# Side-chain choices in a minibinder for TraJ

A lone tryptophan sits among the leucines, valines and charged residues of a largely helical site on the target, conjugal transfer protein TraJ. The binder has 78 residues and three helices. All structures and binding outcomes here are computed, not measured.

Target sequence: MKASNVDRKRPIKVYVNDEDRARIEAAAEATRLTLSDFMRSVALNVRIKSAYDLEAVRALAKVNGDLGRLGGLLKMWLADSPGVGAREGDVQQLLEEIRTTAAEVREGMQRV

Starting binder: SSAEIRRLSKKLFRRTASRLKIIVRHKKRAGDSDGVADLEELIDSPLAAAEMVDKTPIDLLFKIMEVFLGTFDDIISV

Co-folded model of the target and the binder:
């Protein structure tokens, strides 16, 4: 994030050894920020988008795909033979608890 | 609050895994192996999601939770 009133006449100096410099430069590149923007963002605890946000997206996308496969399995058990494969009551109880919790999440998201 | 959304998201993922474990246990006690291996592989995914909730930026979490909730809506429509 770029600050609108940066004072370019009064920089902050940071002294680092070669190893730390390389690590800082790599971290700034990973976030697609200049060194100055990266250092300021980290020091001010400003949330930044980075390559590890992409890693989180990939992990959660895998989870969502797995949930799709789970949904298919559960639908098959409910449709093919109620009470065969899995107890219909157990599956219905799972779906009801999820529905209730999902409603709480949706309500919370709307209030934000 | 964002803290409340994170708490509810973790609760949803953990409850999903817990209830799936109950289904697995009942199937095994009944001697029914149909789909048990597939289900056991899939239980870890909600648990992994719960661990990522606090590490996920809130705007990204909203988008992912909308997809997740849509998946459950599809499951419910039989």
């Amino acid at each position: 994030m770029k600050a609108s009133n940066v004072d370019r006449k009064r920089p902050i100096k940071v002294y680092v050894n070669d190893e730390d410099r390389a690590r800082i430069e790599a971290a700034a590149e990973a976030t697609r920020l200049t060194l100055s923007d990266f250092m300021r963002s980290v020091a001010l605890n400003v949330r930044i988008k980075s390559a590890y946000d992409l890693e989180a997206v990939r992990a959660l996308a895998k989870v969502n795909g797995d949930l799709g496969r789970l949904g298919g399995l559960l639908k098959m058990w409910l449709a093919d033979s109620p009470g065969v494969g899995a107890r219909e009551g157990d599956v219905q109880q799972l779906l009801e608890e999820i529905r209730t919790t999902a409603a709480e999440v949706r309500e919370g998201m709307q209030r934000v | 609050s964002s803290a409340e959304i994170r708490r509810l998201s973790k609760k949803l993922f953990r409850r999903t895994a817990s209830r799936l474990k109950i289904i697995v246990r009942h199937k095994k006690r009944a001697g029914d192996s149909d789909g048990v291996a597939d289900l056991e592989e899939l239980i870890d995914s909600p648990l992994a999601a719960a661990e990522m909730v606090d590490k996920t930026p809130i705007d990204l979490l909203f988008k992912i939770m909308e997809v997740f909730l849509g998946t459950f809506d599809d499951i419910i429509s039989v």

Each variant is compared with the baseline, the best design so far. Replacements are always in the binder and carry forward only when they create a new baseline.

## p.Leu20Asn and p.Gly35Tyr

Problem: Together, p.Leu20Asn and p.Gly35Tyr would impair recognition of TraJ. True?

Solution: True, predicted recognition is impaired. Binder Leu20 rests against target Leu70, while loop Gly35 grazes target Leu73 and Trp77. The variant cannot be placed reliably. Lost hydrophobic packing or a crowded loop could be responsible.

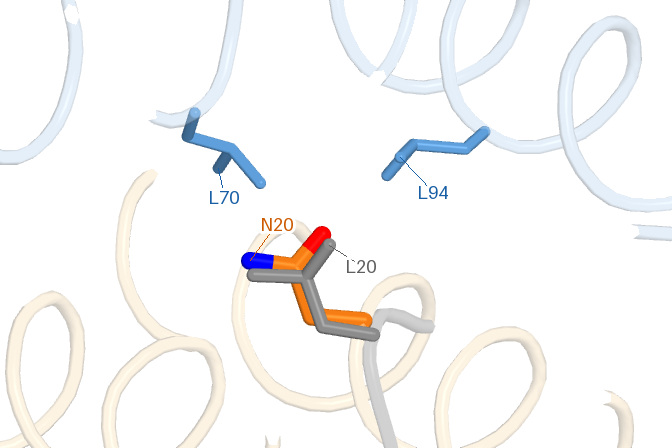
p.Leu20Asn overlaid on the baseline pose, with the old side chain gray, the new orange, and target Leu70 and Leu94 blue. In every panel, a dashed line is a polar contact in that particular model; a bond that most other predictions lack is treated as absent in the text.

## p.Thr16Lys

Problem: Is p.Thr16Lys neutral for binding?

Solution: No, it is predicted to be detrimental. Binder Thr16, in helix 1, meets target Ile98; with lysine, no dependable complex emerges. A long, charged side chain probably suits these hydrophobic surroundings poorly.

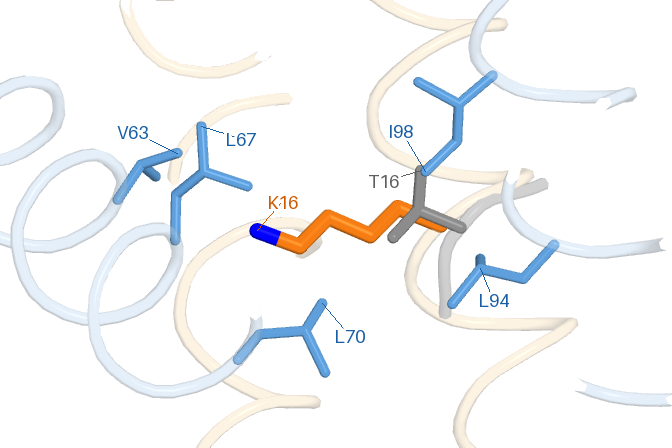
p.Thr16Lys near target Leu67, Leu70 and Ile98.

## p.Ser45Arg

Problem: Does p.Ser45Arg leave binding unchanged?

Solution: No, predicted binding goes down. Binder Ser45, in helix 2, touches target Val63 and hydrogen-bonds to Asp66. Arginine could in principle pair with aspartate, but the variant's placement is uncertain, perhaps because space is short.

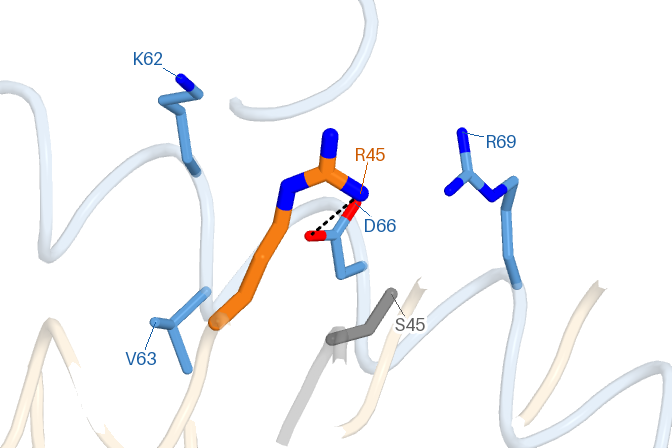
p.Ser45Arg beside target Val63 and Asp66.

## p.Arg19Tyr and p.His26Asn

Problem: Combining p.Arg19Tyr and p.His26Asn would impair recognition. True?

Solution: Not true; predicted recognition stays about steady. Binder position 19 trades a salt bridge with target Glu97 for packing against Leu74, Val91, Leu94 and Ile98. Binder position 26 exchanges its hydrogen bond to target Asp90 for contact with Gly85 and Ala86. Gains may offset losses, and neither replacement is kept.

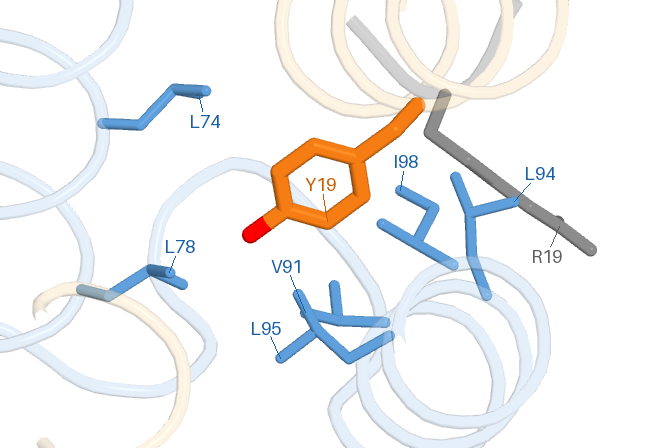
p.Arg19Tyr near target Leu74, Val91 and Leu94, with the old binder overlaid on the new pose.

## p.Ser45Ile and p.Glu66Trp

Problem: Is pairing p.Ser45Ile with p.Glu66Trp neutral?

Solution: No, the computed effect is detrimental. In the baseline, Ser45 hydrogen-bonds to target Asp66, and binder Glu66 touches target Met109. The variant has no trustworthy pose. Both replacements add bulk, and either could be at fault.

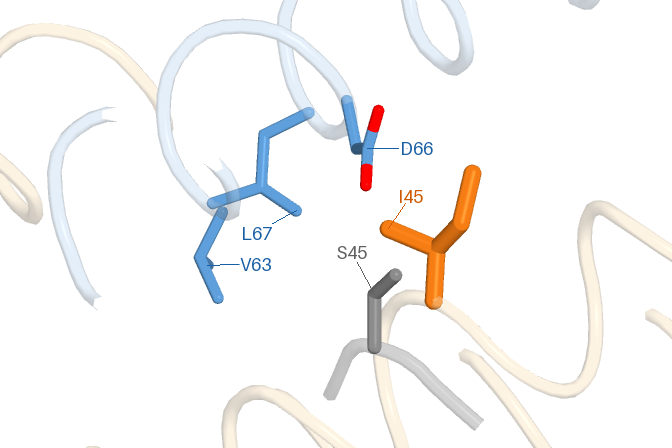
p.Ser45Ile beside target Val63, Asp66 and Leu67.

## p.Ile5Phe and p.Phe62Ala

Problem: Do p.Ile5Phe and p.Phe62Ala together leave binding unchanged?

Solution: No, predicted binding goes up, and both enter the baseline. Binder Phe5 keeps isoleucine's contacts with target Gly108, Met109 and Val112 and adds Val105. Binder position 62, formerly against target Met109 and Val112, now only brushes Met109. One ring may be making room for another, though neither replacement can be credited alone.

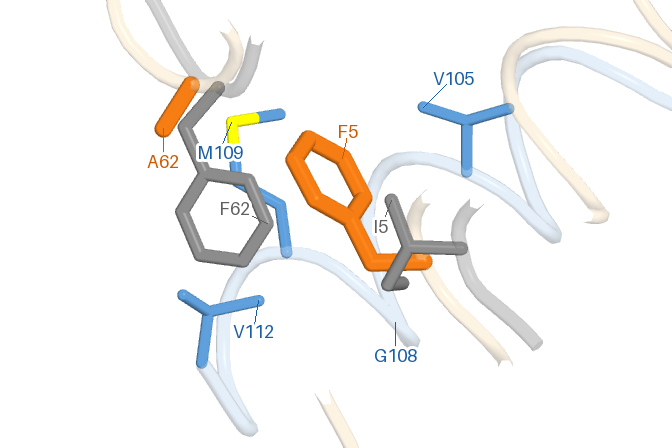
p.Ile5Phe and p.Phe62Ala around target Val105, Met109 and Val112.

## p.Phe5Trp

Problem: p.Phe5Trp would impair recognition. True?

Solution: True, modelled recognition suffers. Tryptophan reaches the same target residues as phenylalanine, but binder Leu8 loses target Val105. The larger ring may disturb neighbouring packing, despite new contacts elsewhere.

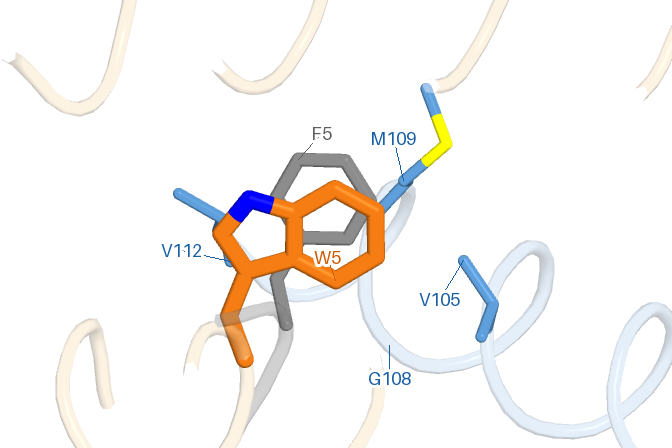
p.Phe5Trp against target Val105, Gly108, Met109 and Val112.

## p.Asp73Ser

Problem: Is p.Asp73Ser a neutral change?

Solution: No, it is expected to weaken binding. Binder Asp73, in helix 3, forms a salt bridge with target Arg106, whereas uncharged serine finds no lasting partner. Losing that charge pair is the likely cost.

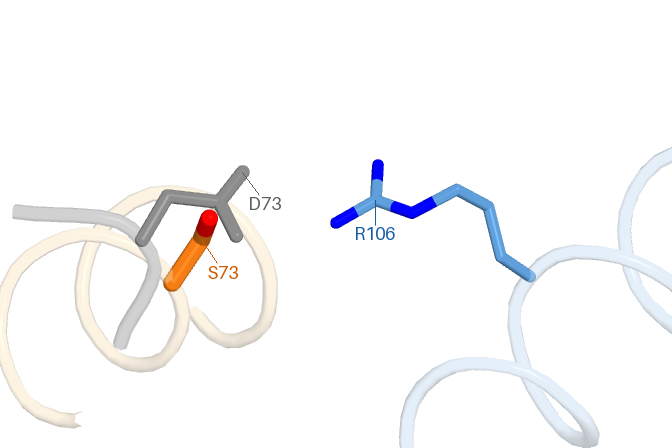
p.Asp73Ser opposite target Arg106.

## p.Arg15Lys and p.His26Arg

Problem: Do p.Arg15Lys and p.His26Arg leave binding unchanged?

Solution: No, computed binding goes down. Binder position 15 still touches target Glu97 but loses their salt bridge. Binder His26 hydrogen-bonds to target Arg87 and Asp90; arginine pairs with Asp90 but brings positive charge close to Arg87. The lost bridge or the repulsion could matter.

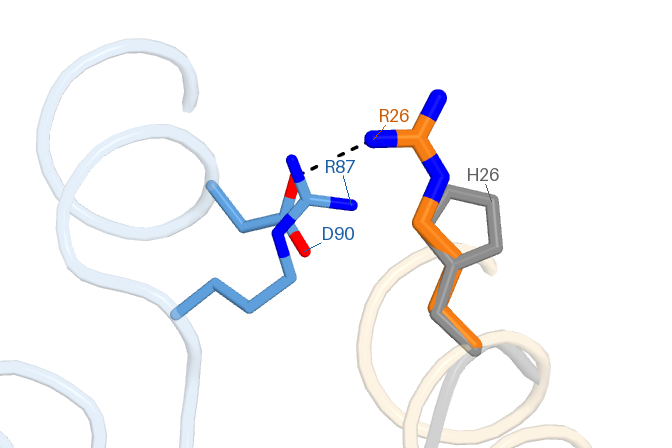
p.His26Arg near target Arg87 and Asp90, with the old binder overlaid on the new pose.

## p.Ile75Phe

Problem: p.Ile75Phe would impair recognition. True?

Solution: True, predicted recognition weakens. Binder Ile75 lies against target Leu67 and Gly71, while phenylalanine retains only Gly71. The rigid ring may fit this helical surface less closely than a branched chain.

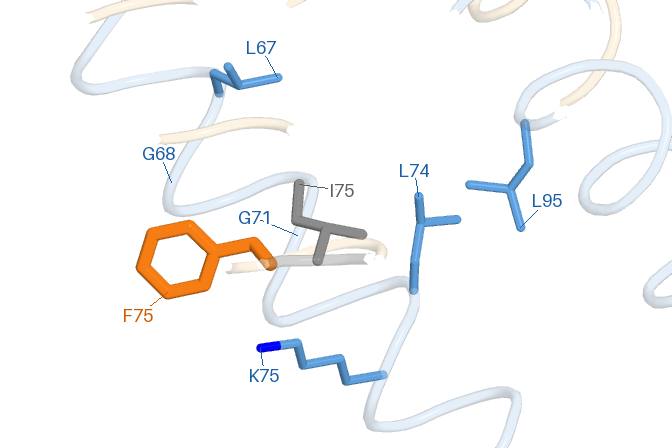
p.Ile75Phe beside target Leu67 and Gly71.

## p.Met52Ala

Problem: Is p.Met52Ala neutral as far as binding goes?

Solution: No, it is predicted to be beneficial and joins the baseline. Binder Met52, in helix 2, touches target Glu55 and Ala56; alanine touches Ala56 and Leu60. Its small methyl group may let the helices settle closer together.

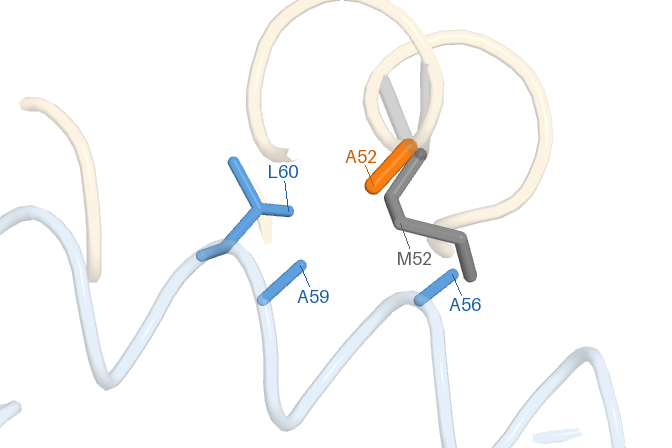
p.Met52Ala near target Ala56 and Leu60, with the old binder overlaid on the new pose.

## p.Phe68Ile

Problem: Does p.Phe68Ile leave binding unchanged?

Solution: No, predicted binding rises sharply, making this the baseline. Binder position 68, in helix 3, shifts from target Val63, Asn64 and Leu67 to Leu60 and Asn64. Elsewhere, binder Leu12, Lys27 and Leu39 gain target Ala102, Trp77 and Leu73, respectively, while some other contacts lapse. The smaller side chain may allow the whole binder to seat better.

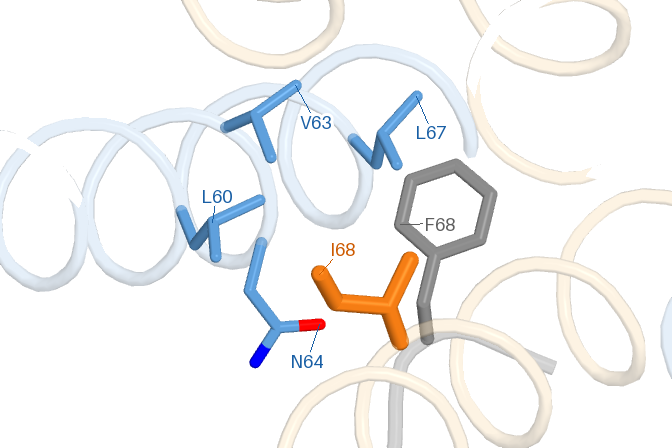
p.Phe68Ile among target Leu60, Val63, Asn64 and Leu67.

## p.Leu42Thr

Problem: p.Leu42Thr would impair recognition. True?

Solution: Not true; modelled recognition holds roughly steady, and the baseline stands. Binder Leu42 spans target Asp66, Arg69 and Leu70, while the shorter threonine reaches only Asp66. The extra packing apparently contributes little.

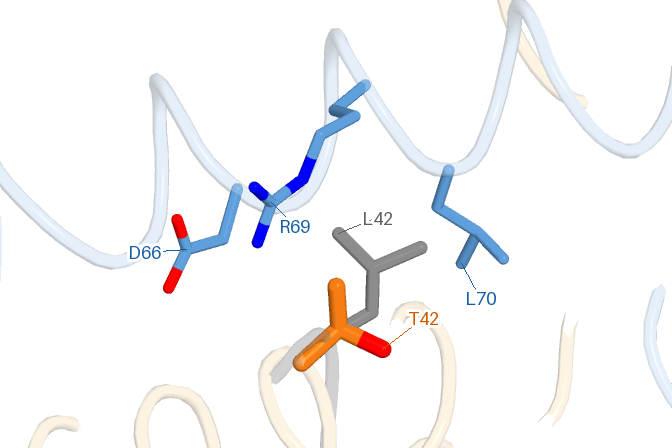
p.Leu42Thr beside target Asp66, Arg69 and Leu70.

## p.Leu42Thr and p.Ala62Met

Problem: Is combining p.Leu42Thr with p.Ala62Met neutral?

Solution: Yes, about neutral in the prediction, so neither is kept. Binder Thr42 gives up leucine's packing and only skims target Asp66. Binder position 62 goes from brushing target Met109 to resting on Val112. Since threonine alone is also neutral, methionine seems to add little.

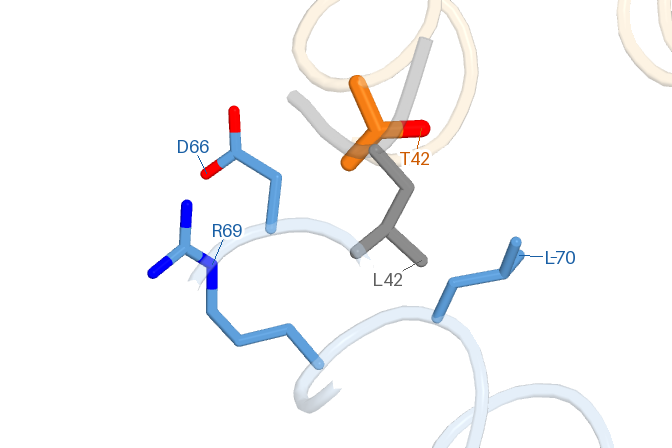
p.Leu42Thr in the paired variant, near target Asp66, Arg69 and Leu70.

## p.Thr56Val

Problem: Does p.Thr56Val leave binding unchanged?

Solution: Yes, predicted binding is essentially unchanged, and threonine stays. This binder loop position switches from target Leu60 to Ala56. Valine is similar in size, so threonine's hydroxyl appears dispensable.

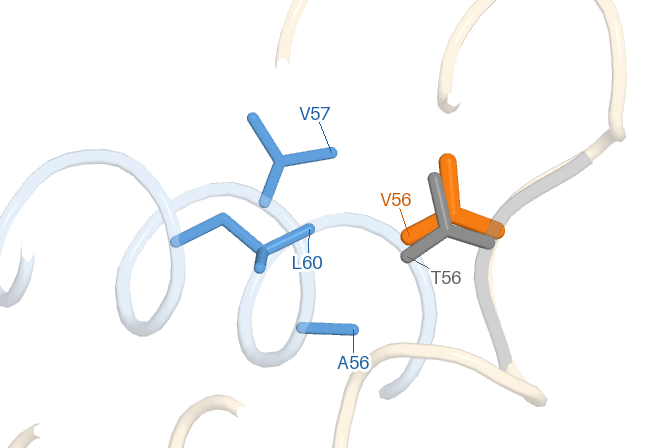
p.Thr56Val near target Ala56, Val57 and Leu60.

## p.Arg19Phe

Problem: p.Arg19Phe would impair recognition. True?

Solution: True, computed recognition is impaired. Phenylalanine reaches hydrophobic target residues including Leu74, Val91 and Ile98, but forfeits arginine's hydrogen bond to target Gln93 and salt bridge with Glu97. Binder Arg15 loses its bridge to that glutamate too. This further loss may help explain the contrast with the neutral tyrosine variant, although that has another baseline and a second replacement.

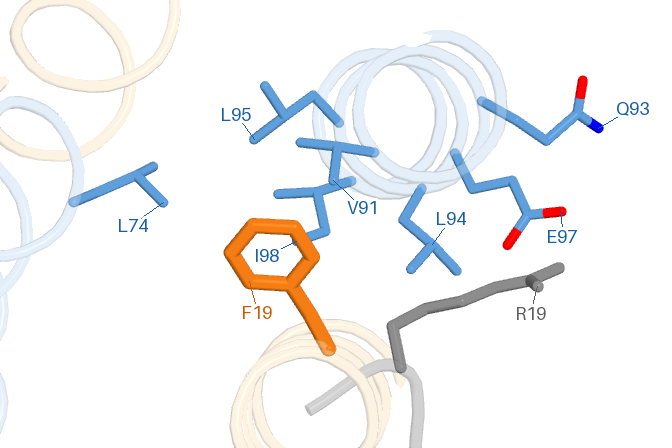
p.Arg19Phe among target Leu74, Gln93, Leu94 and Glu97.

## p.Leu20Arg

Problem: Is p.Leu20Arg neutral for binding?

Solution: No, it is predicted to be severely detrimental. Arginine still touches target Leu70, as leucine does, but binder Arg15 loses its salt bridge with target Glu97. Burying a charge among leucines probably costs much more than the retained contact repays.

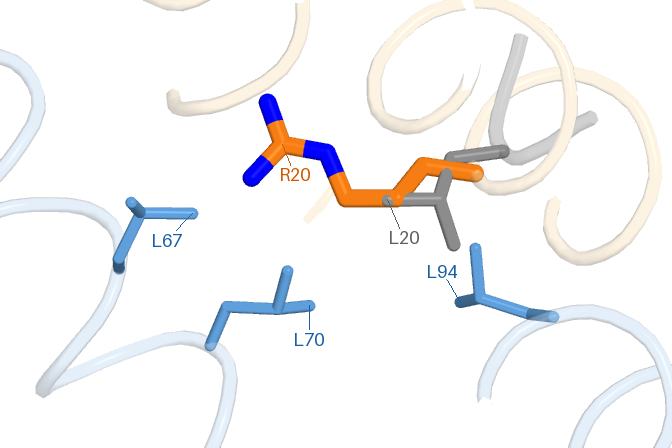
p.Leu20Arg among target Leu67, Leu70 and Leu94.

## p.Leu20Phe

Problem: Does p.Leu20Phe leave binding unchanged?

Solution: No, modelled binding goes down. The ring keeps target Leu70 and adds Leu74 and Ile98, yet binder Arg15 loses its bridge to target Glu97, and binder Arg19 its hydrogen bond to target Gln93. Extra bulk may displace these polar neighbours.

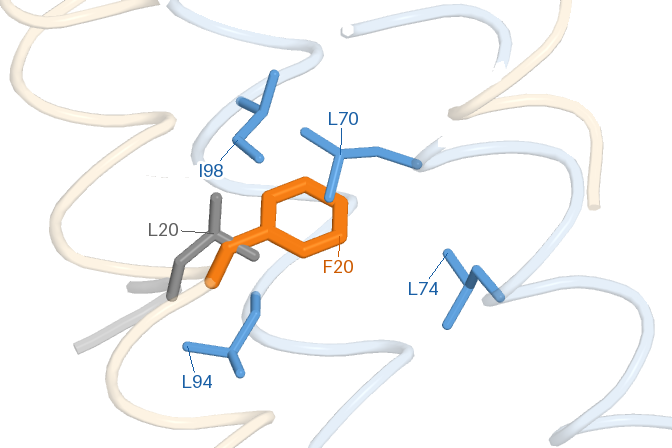
p.Leu20Phe among target Leu70, Leu74 and Ile98.

## p.Leu42Ile

Problem: p.Leu42Ile would impair recognition. True?

Solution: Not true; expected recognition stays about level, and leucine remains. Isoleucine preserves the contacts with target Asp66, Arg69 and Leu70, again suggesting a tolerant position.

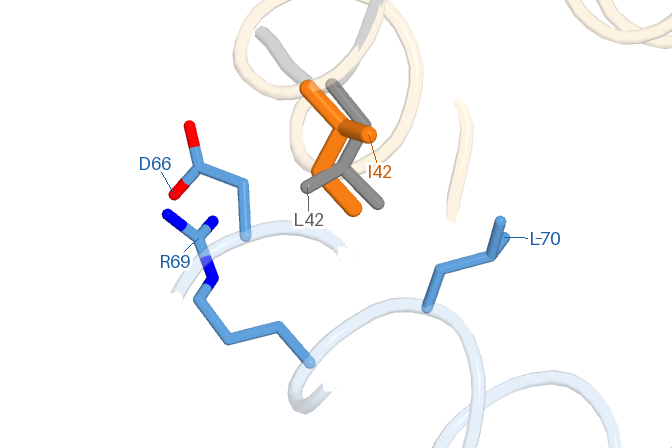
p.Leu42Ile beside target Asp66, Arg69 and Leu70.

## What TraJ wants from a binder

The best design carries p.Ile5Phe, p.Met52Ala, p.Phe62Ala and p.Phe68Ile, and its predicted binding ranks far above that of the starting binder.

Final sequence: SSAEFRRLSKKLFRRTASRLKIIVRHKKRAGDSDGVADLEELIDSPLAAAEAVDKTPIDLLAKIMEVILGTFDDIISV

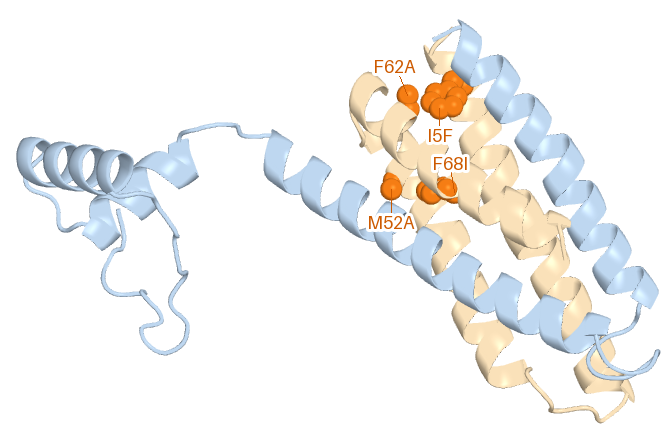
The final complex, with the target pale blue, the binder pale orange and side chains that differ from the start as orange spheres.

The predictions favor hydrophobic side chains of well-matched size: binder Phe5 against target Val105 and Met109, Leu20 against target Leu70, Ala52 and especially Ile68 against target Leu60, and Ile75 against target Leu67. The gain with binder Phe5 is seen only alongside Ala62.

They also favor keeping polar partners: binder Asp73 for target Arg106, Arg15 and Arg19 for target Glu97, and small Ser45 for target Asp66. Binder positions 42, 56 and 62 appear more forgiving.

On the binder, the predictions argue against positive charge at positions 16 and 20, bulk at 45, tryptophan at 5, and phenylalanine at 19, 20, 68 or 75. A side chain that touches more of the target can still lower predicted binding when its neighbours lose their partners.